# A minibinder against ThrS1, mutant by mutant

The binder covered a surface of ThrS1 built mostly from β-strands: a patch of aromatic and aliphatic side chains, bordered by histidines and basic residues, with a strand edge available for backbone pairing.

Target sequence: MFMRVLFWYCDNFDWNPAIKTIEEVPDAQPFGCTNAVVAFIHVEPKDLDPASSAETKLVKNSKWLARKWSVNQIVLHSFTHLGEEKADPDMAQAVLNNAQVRLETSGYDTIQTPYGYFLDLSIKAKGHPLARIYKEF

Starting binder, 66 residues: SREAFRRAVRELSKRARANNNVLSVSSEELAERLPGEDPEAAVILVMWAMQDSSPPEYSDLTLKIS

In silico complex, binder last:
């Protein structure tokens, strides 16, 4: 069982929080950026094991791609459709929050999409072999 | 359901390819095609399938959900 991540390099990535799927979540703001590495991340229960290296590999691969594209913007997006099992939402968010702190400490502008919404999206994904990368950690 | 999900992905992929790798779809249509499913998931997986399918030439892909 592995964390599964679909990495995309996007010329443009915009989202608008259209509809809450969880009533208690905070109001969220639209966001728009250009030239971003976007990670679609499926956290599984085994990734929560302290011995798991999945979070570290997420951070390392995100940095590696950002360097390949010479960009500073990284977007982390929880996306529980890449595998059969999914971690509890609070624990999955903790993994993404830790990854964000580590990426910010390394000097990257890192943001997460808002949890608990259907998002209106506008995405232009670059047609390049390094612009779409699937990893299992 | 997984059958309904795979059918939606296939149909949306065909639409996008017929429209120069541009997929424009409303939240309402996604909700109709995938009741009780996450409509973002269908669209993102369509984009992924389009980038990984033949022909091997890499093309920009555009997605708009409204």

The binder's third helix lay against this patch, with A41, I44, M47 and W48 meeting target residues such as L6, W8, F40 and F79. On the same helix, E40 hydrogen-bonded to target H77, and D52 formed a salt bridge with target R132. The binder's second strand paired with the target backbone, joining L61, L63 and I65 to target A125, I123 and L121, respectively.

All structures and binding effects here were computed rather than measured, so experiments might disagree. Mutations always refer to the binder, and each mutant was compared with its parent, the best design up to that point.

## 1. Y58D/D60L

Y58D/D60L was annotated as strongly reducing predicted affinity. In the parent, Y58 rested on the target loop from G127 to P129, while D60 lay against target K126 and hydrogen-bonded to the backbone of G127. The mutant could not be placed reliably on the target, and this comparison did not separate the two mutations.

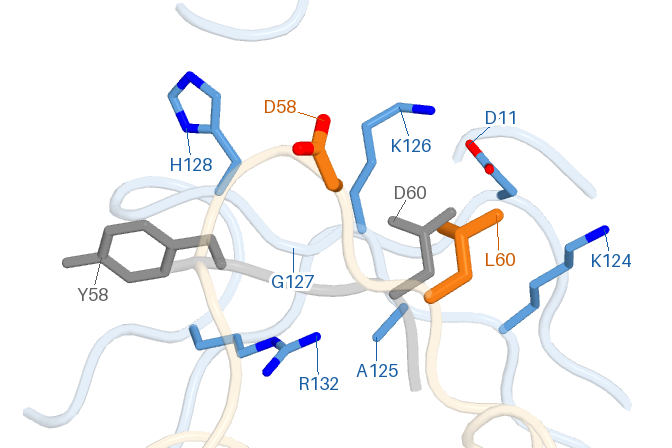
Y58D/D60L near target K126, G127 and H128, with old side chains in gray, new ones in orange and target residues in blue. Each close-up shows one of several predicted models, with close polar atoms joined by dashes; the text counts only contacts that most of the models share.

## 2. M47E

In the computational screen, M47E was predicted to weaken binding greatly. M47 had packed against target W8 and I123. No dependable pose emerged for the mutant, but a likely explanation was the cost of stripping water from a carboxylate among nonpolar side chains.

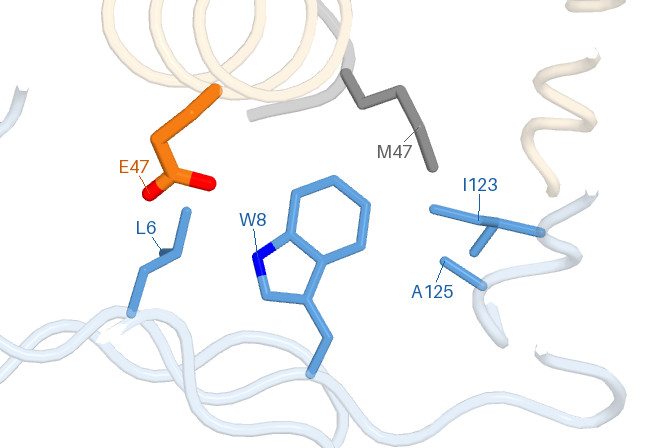
M47E laid onto the parent's pose, beside target L6, W8, I123 and A125.

## 3. D52L/Y58F/S66N

For D52L/Y58F/S66N, the modelled consequence was worse binding. Leucine could not reproduce the salt bridge from D52 to target R132, and phenylalanine lacked the hydroxyl of Y58. S66 had only grazed target D120. The missing charge was a plausible cause, though the mutant's placement was uncertain and no mutation was isolated.

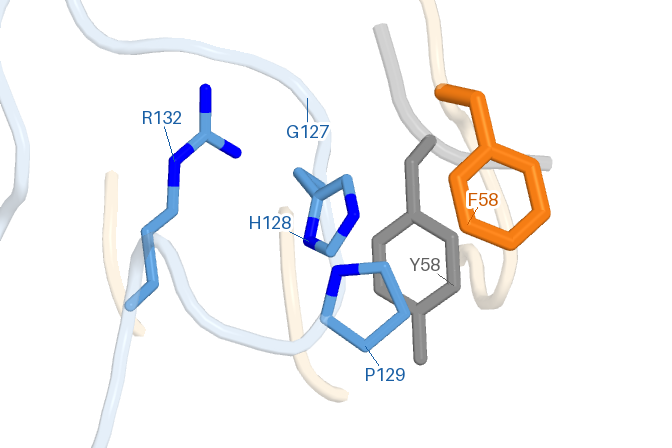
Y58F with target G127, H128, P129 and R132.

## 4. Y58F/L63F

After Y58F/L63F, predicted affinity was about level with the parent's, and the parent was retained. F58 no longer held steadily to the target loop. On the binder strand, F63 kept the backbone hydrogen bond to target I123 but lost leucine's packing against it, suggesting that the pairing tolerated a different hydrophobic side chain.

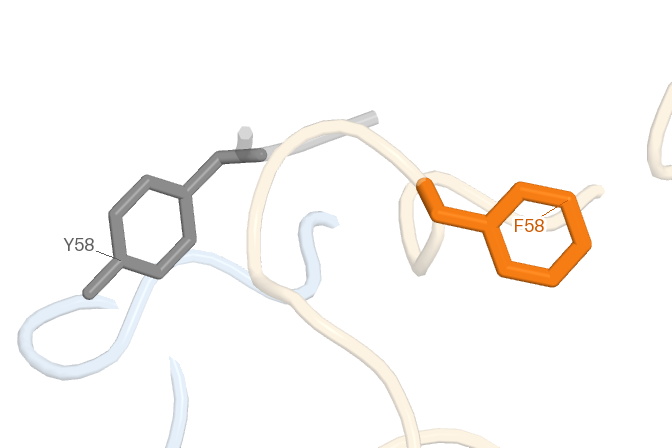
Y58F with the parent laid onto the new pose and no target residue close enough to be drawn.

## 5. M47A

The computed annotation for M47A was affinity-enhancing. Alanine still touched target W8, although it no longer reached I123. Taken with M47E, this suggested that the helix position suited a small, nonpolar residue, perhaps because the helix could then settle more comfortably. This mutant became the parent.

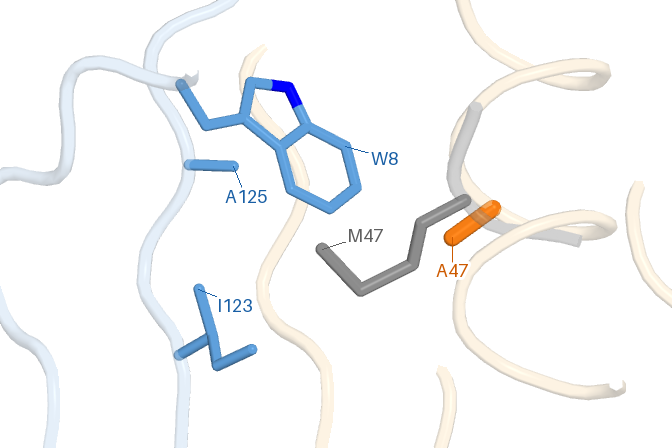
M47A facing target W8, I123 and A125.

## 6. D60L

D60L alone was predicted to weaken binding sharply. In the new parent, D60 formed a salt bridge with target K126 and a hydrogen bond to the G127 backbone, despite lying near the like-charged target D11. Leucine could supply neither bond, which probably mattered in this parent, although the mutant gave no trustworthy pose.

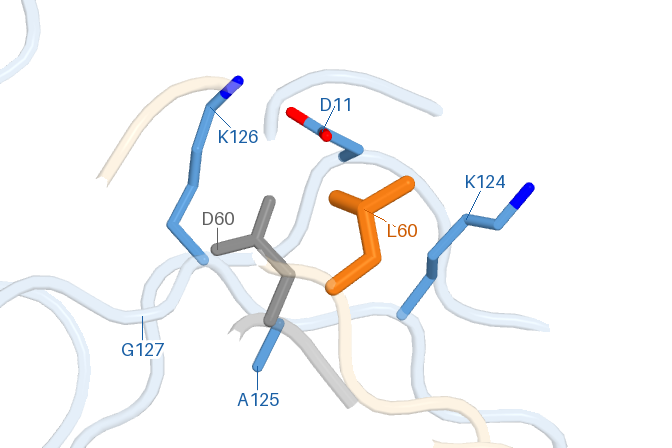
D60L among target D11, K124, K126 and G127.

## 7. W48N

With W48N, modelled binding held roughly steady. The tryptophan had spread from the helix over target L6 to W8 and R132 to Y134. Asparagine kept contact with L6 and R132 and added a hydrogen bond to R132, which may have offset the lost surface. The mutation was not carried forward.

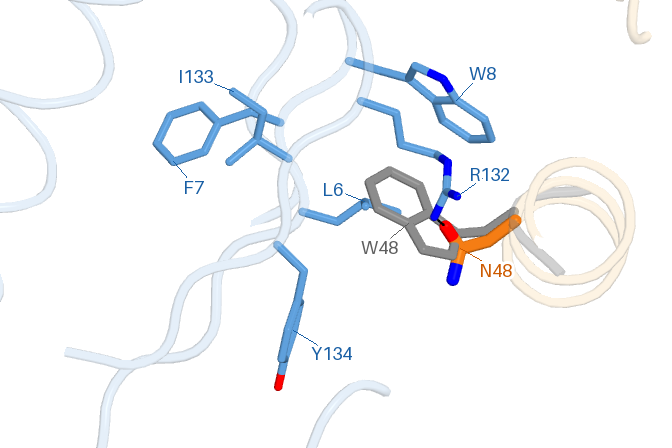
W48N against target L6, W8, R132 and Y134.

## 8. Q51L/P56G

After Q51L/P56G, the binder showed approximate parity with the parent in predicted affinity. L51 gave up glutamine's side-chain hydrogen bonds to target W8 and R132 but packed against both, while G56, in the binder loop, just brushed target G127. Elsewhere, A47 lost contact with target W8, and D60 lost its hydrogen bond to G127. Gains and losses may have cancelled, and neither mutation was kept.

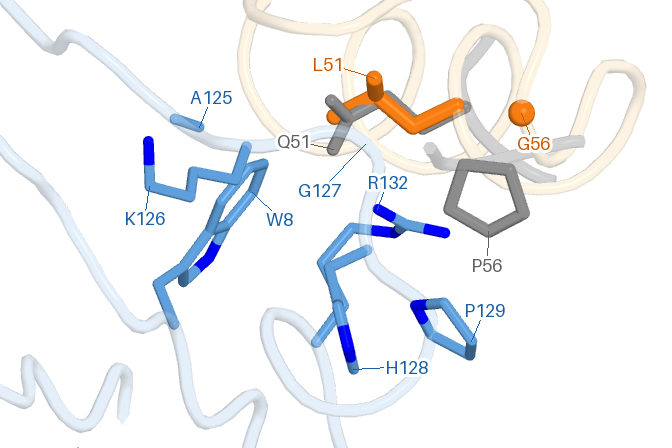
Q51L/P56G near target W8, G127 and R132.

## 9. W48L/Q51L/E57S

W48L/Q51L/E57S was classed as affinity-reducing in the predictions. L48 reached only target L6, L51 packed as in mutant 8, and position 57 made no lasting contact before or after. Position 48 was a reasonable suspect, since leucine offered neither tryptophan's breadth nor asparagine's hydrogen bond, but W48L was not tested alone.

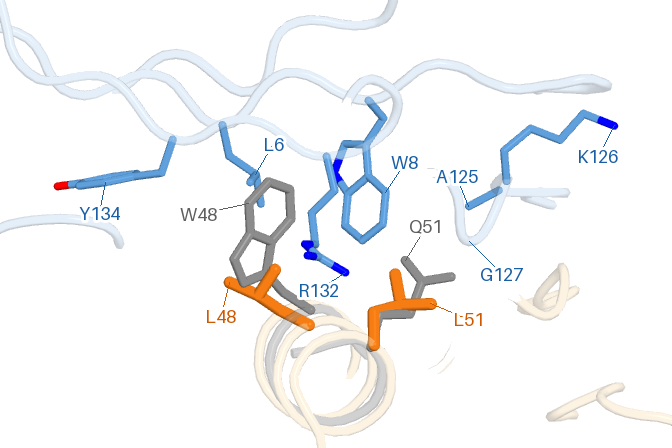
W48L/Q51L with target L6, W8, R132 and Y134.

## 10. E57Q/D60T

The screen predicted that E57Q/D60T would weaken binding. Q57 only skimmed target R132, and T60 leaned on target K124 in place of aspartate's bonds to K126 and G127. The salt bridge between binder D52 and target R132 also disappeared. New hydrogen bonds elsewhere, including one from binder D38 to target H81, apparently did not compensate.

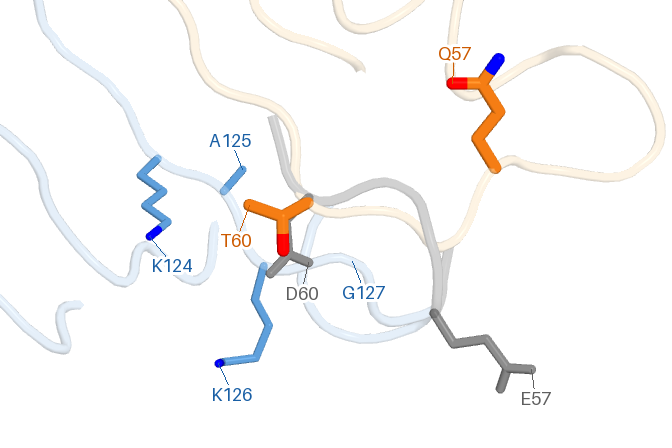
E57Q/D60T beside target K124, A125, K126 and G127.

## 11. Q51D

The consequence of Q51D was poorer predicted binding. D51 gained a salt bridge to target R132 but lost glutamine's hydrogen bonds to W8 and R132. Meanwhile, binder D52 and D60 lost their salt bridges to target R132 and K126. The adjacent aspartates may have competed for one arginine, so that the new ion pair merely displaced an old one.

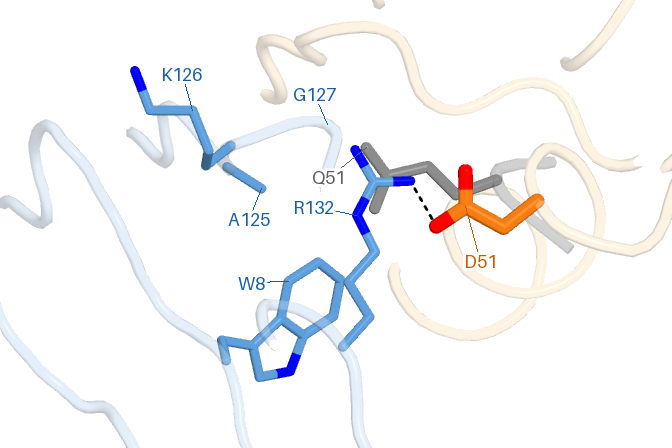
Q51D near target W8, K126 and R132.

## 12. V43G/Q51L

After V43G/Q51L, the binder showed a large predicted gain in affinity over the parent. L51 packed against target W8 and R132 and preserved the backbone hydrogen bond to R132. Helix position 43 had no stable contact with the target as either valine or glycine.

Q51L had brought no net gain alongside other mutations in mutants 8 and 9, and V43G was never tried alone. The contacts did not explain so large an effect, and the credit went to the pair. Both mutations joined M47A in the parent.

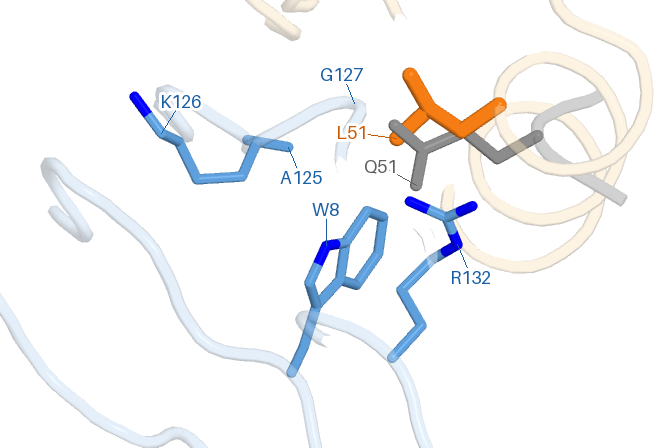
Q51L beside target W8, G127 and R132.

## 13. L45F/Y58F/K64R

The predicted annotation for L45F/Y58F/K64R was affinity-enhancing. L45 had scarcely reached the target from the helix, whereas F45 lay against the target loop residues F79, H81 and L82. F58 had little contact, and R64 rested on target S122 as lysine had. Binder D38 gained a hydrogen bond to target H81, and binder S59 paired with the backbone of target G127.

An aromatic ring meeting an aromatic-rich loop was an attractive explanation, though not an isolated one. All three mutations were carried forward.

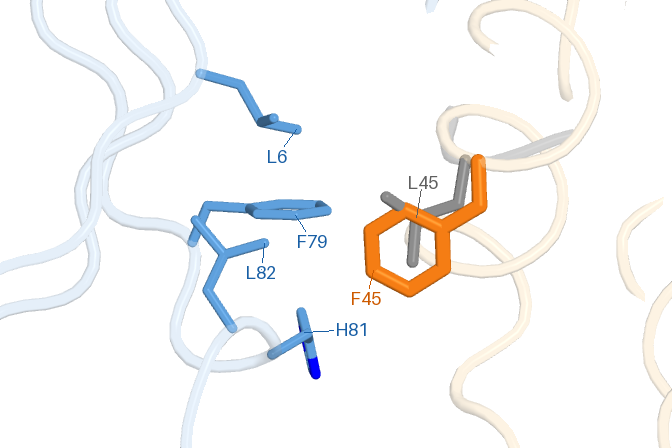
L45F with target L6, F79, H81 and L82.

## 14. D60L

In this parent, D60L was predicted to leave binding essentially unchanged, and it was not adopted. D60 by now made only glancing contact with target A125 to G127, and leucine packed along target K124 and K126. The contrast with mutant 6 suggested that the cost of replacing aspartate depended on whether it was actually making polar bonds.

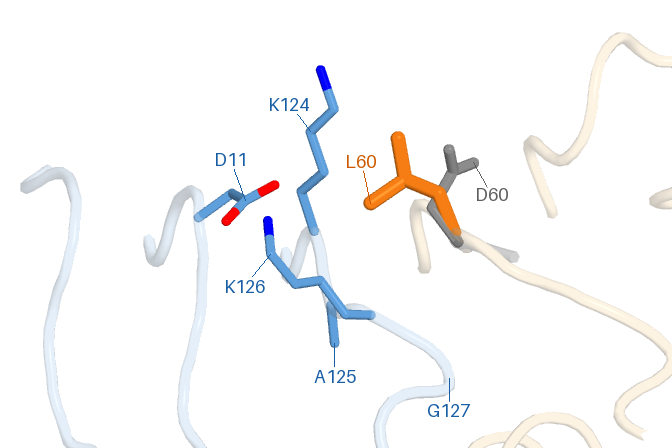
D60L alongside target D11, K124, K126 and G127.

## 15. L51Y/R64V

With L51Y/R64V, modelled binding worsened greatly. Y51 touched target G127 and R132 but lost both the W8 packing and the backbone hydrogen bond to R132. V64 only grazed target L121 and S122. Tyrosine may have been too bulky for its site, or valine too short, and both could have contributed.

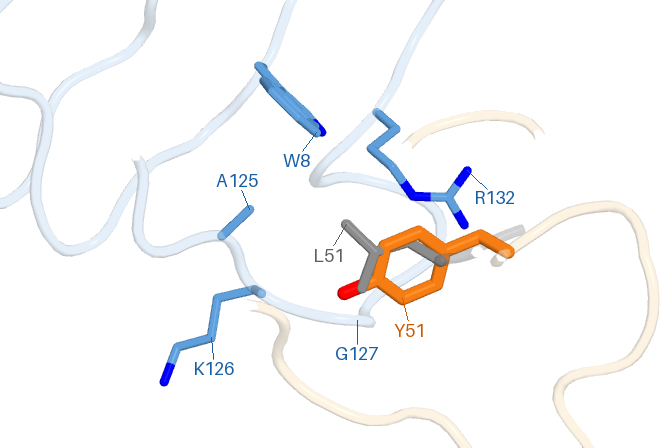
L51Y near target W8, G127 and R132.

## 16. E40L/D52Y

After E40L/D52Y, computed affinity fell far below the parent's. L40 still met target L121 but lost the hydrogen bond to H77 and the contact with F79. Y52 packed against target R132 and bonded to its backbone, at the price of the salt bridge. Removing an acidic anchor from each end of the helix probably caused the loss, in unknown proportions.

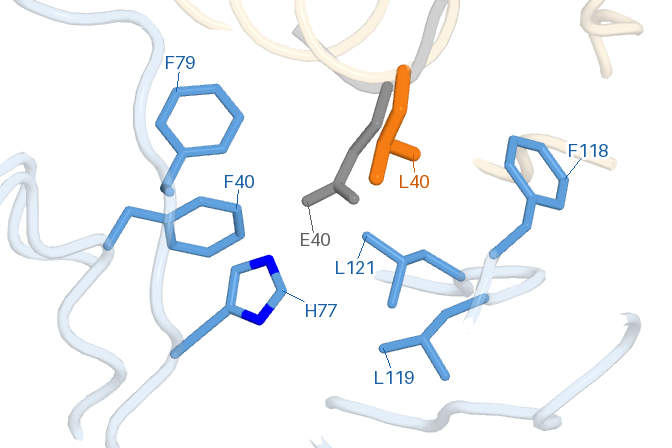
E40L among target H77, F79, F118 and L121.

## 17. L63D

L63D was annotated as severely lowering predicted affinity. L63 had both paired with the backbone of target I123 and packed against that residue. The mutant had no reliable bound arrangement. Since phenylalanine was tolerated in mutant 4, the likelier problem was a charge beside isoleucine, or aspartate's poor fit to β-strands, rather than lost packing alone.

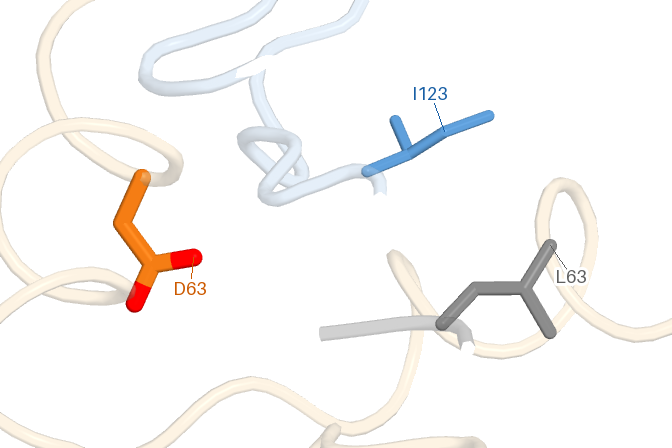
L63D laid onto the parent's pose, next to target I123.

## What ThrS1 wanted from a binder

The best design was mutant 13, which carried V43G/L45F/M47A/Q51L/Y58F/K64R and was predicted to bind far better than the start.

Final sequence: SREAFRRAVRELSKRARANNNVLSVSSEELAERLPGEDPEAAGIFVAWAMLDSSPPEFSDLTLRIS

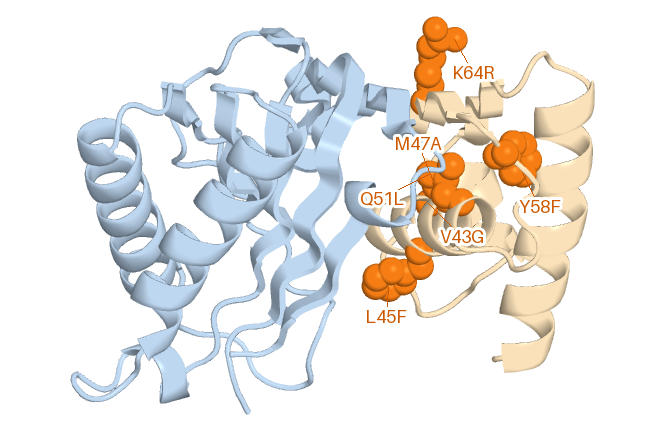
The final complex, with the target in pale blue, the binder in pale orange and side chains that differ from the start as orange spheres.

The predictions favored a helix with a nonpolar face of well-matched sizes. Binder A41, I44 and an aromatic F45 covered the region around target F79, while W48 and L51 covered target W8 and R132. Alanine was preferred at position 47, asparagine was tolerated at 48, and leucine at 51 came with a gain only when paired with glycine at 43.

Around that face, the favored design used acidic side chains: binder D38, E40 and D52 met target H81, H77 and R132, respectively. Backbone hydrogen bonds from binder S59, L61, L63 and I65 ran along the target's strand edge and adjoining loop, with a hydrophobic side chain preferred at 63. Aspartate at 60 seemed to matter only while it bonded to target K126 or G127.

The predictions argued against acidic residues at binder positions 47, 51 and 63. They also disfavored, though only in combinations, tyrosine at 51 with valine at 64, leucine at 48, and removal of the acidic side chains at 40 and 52.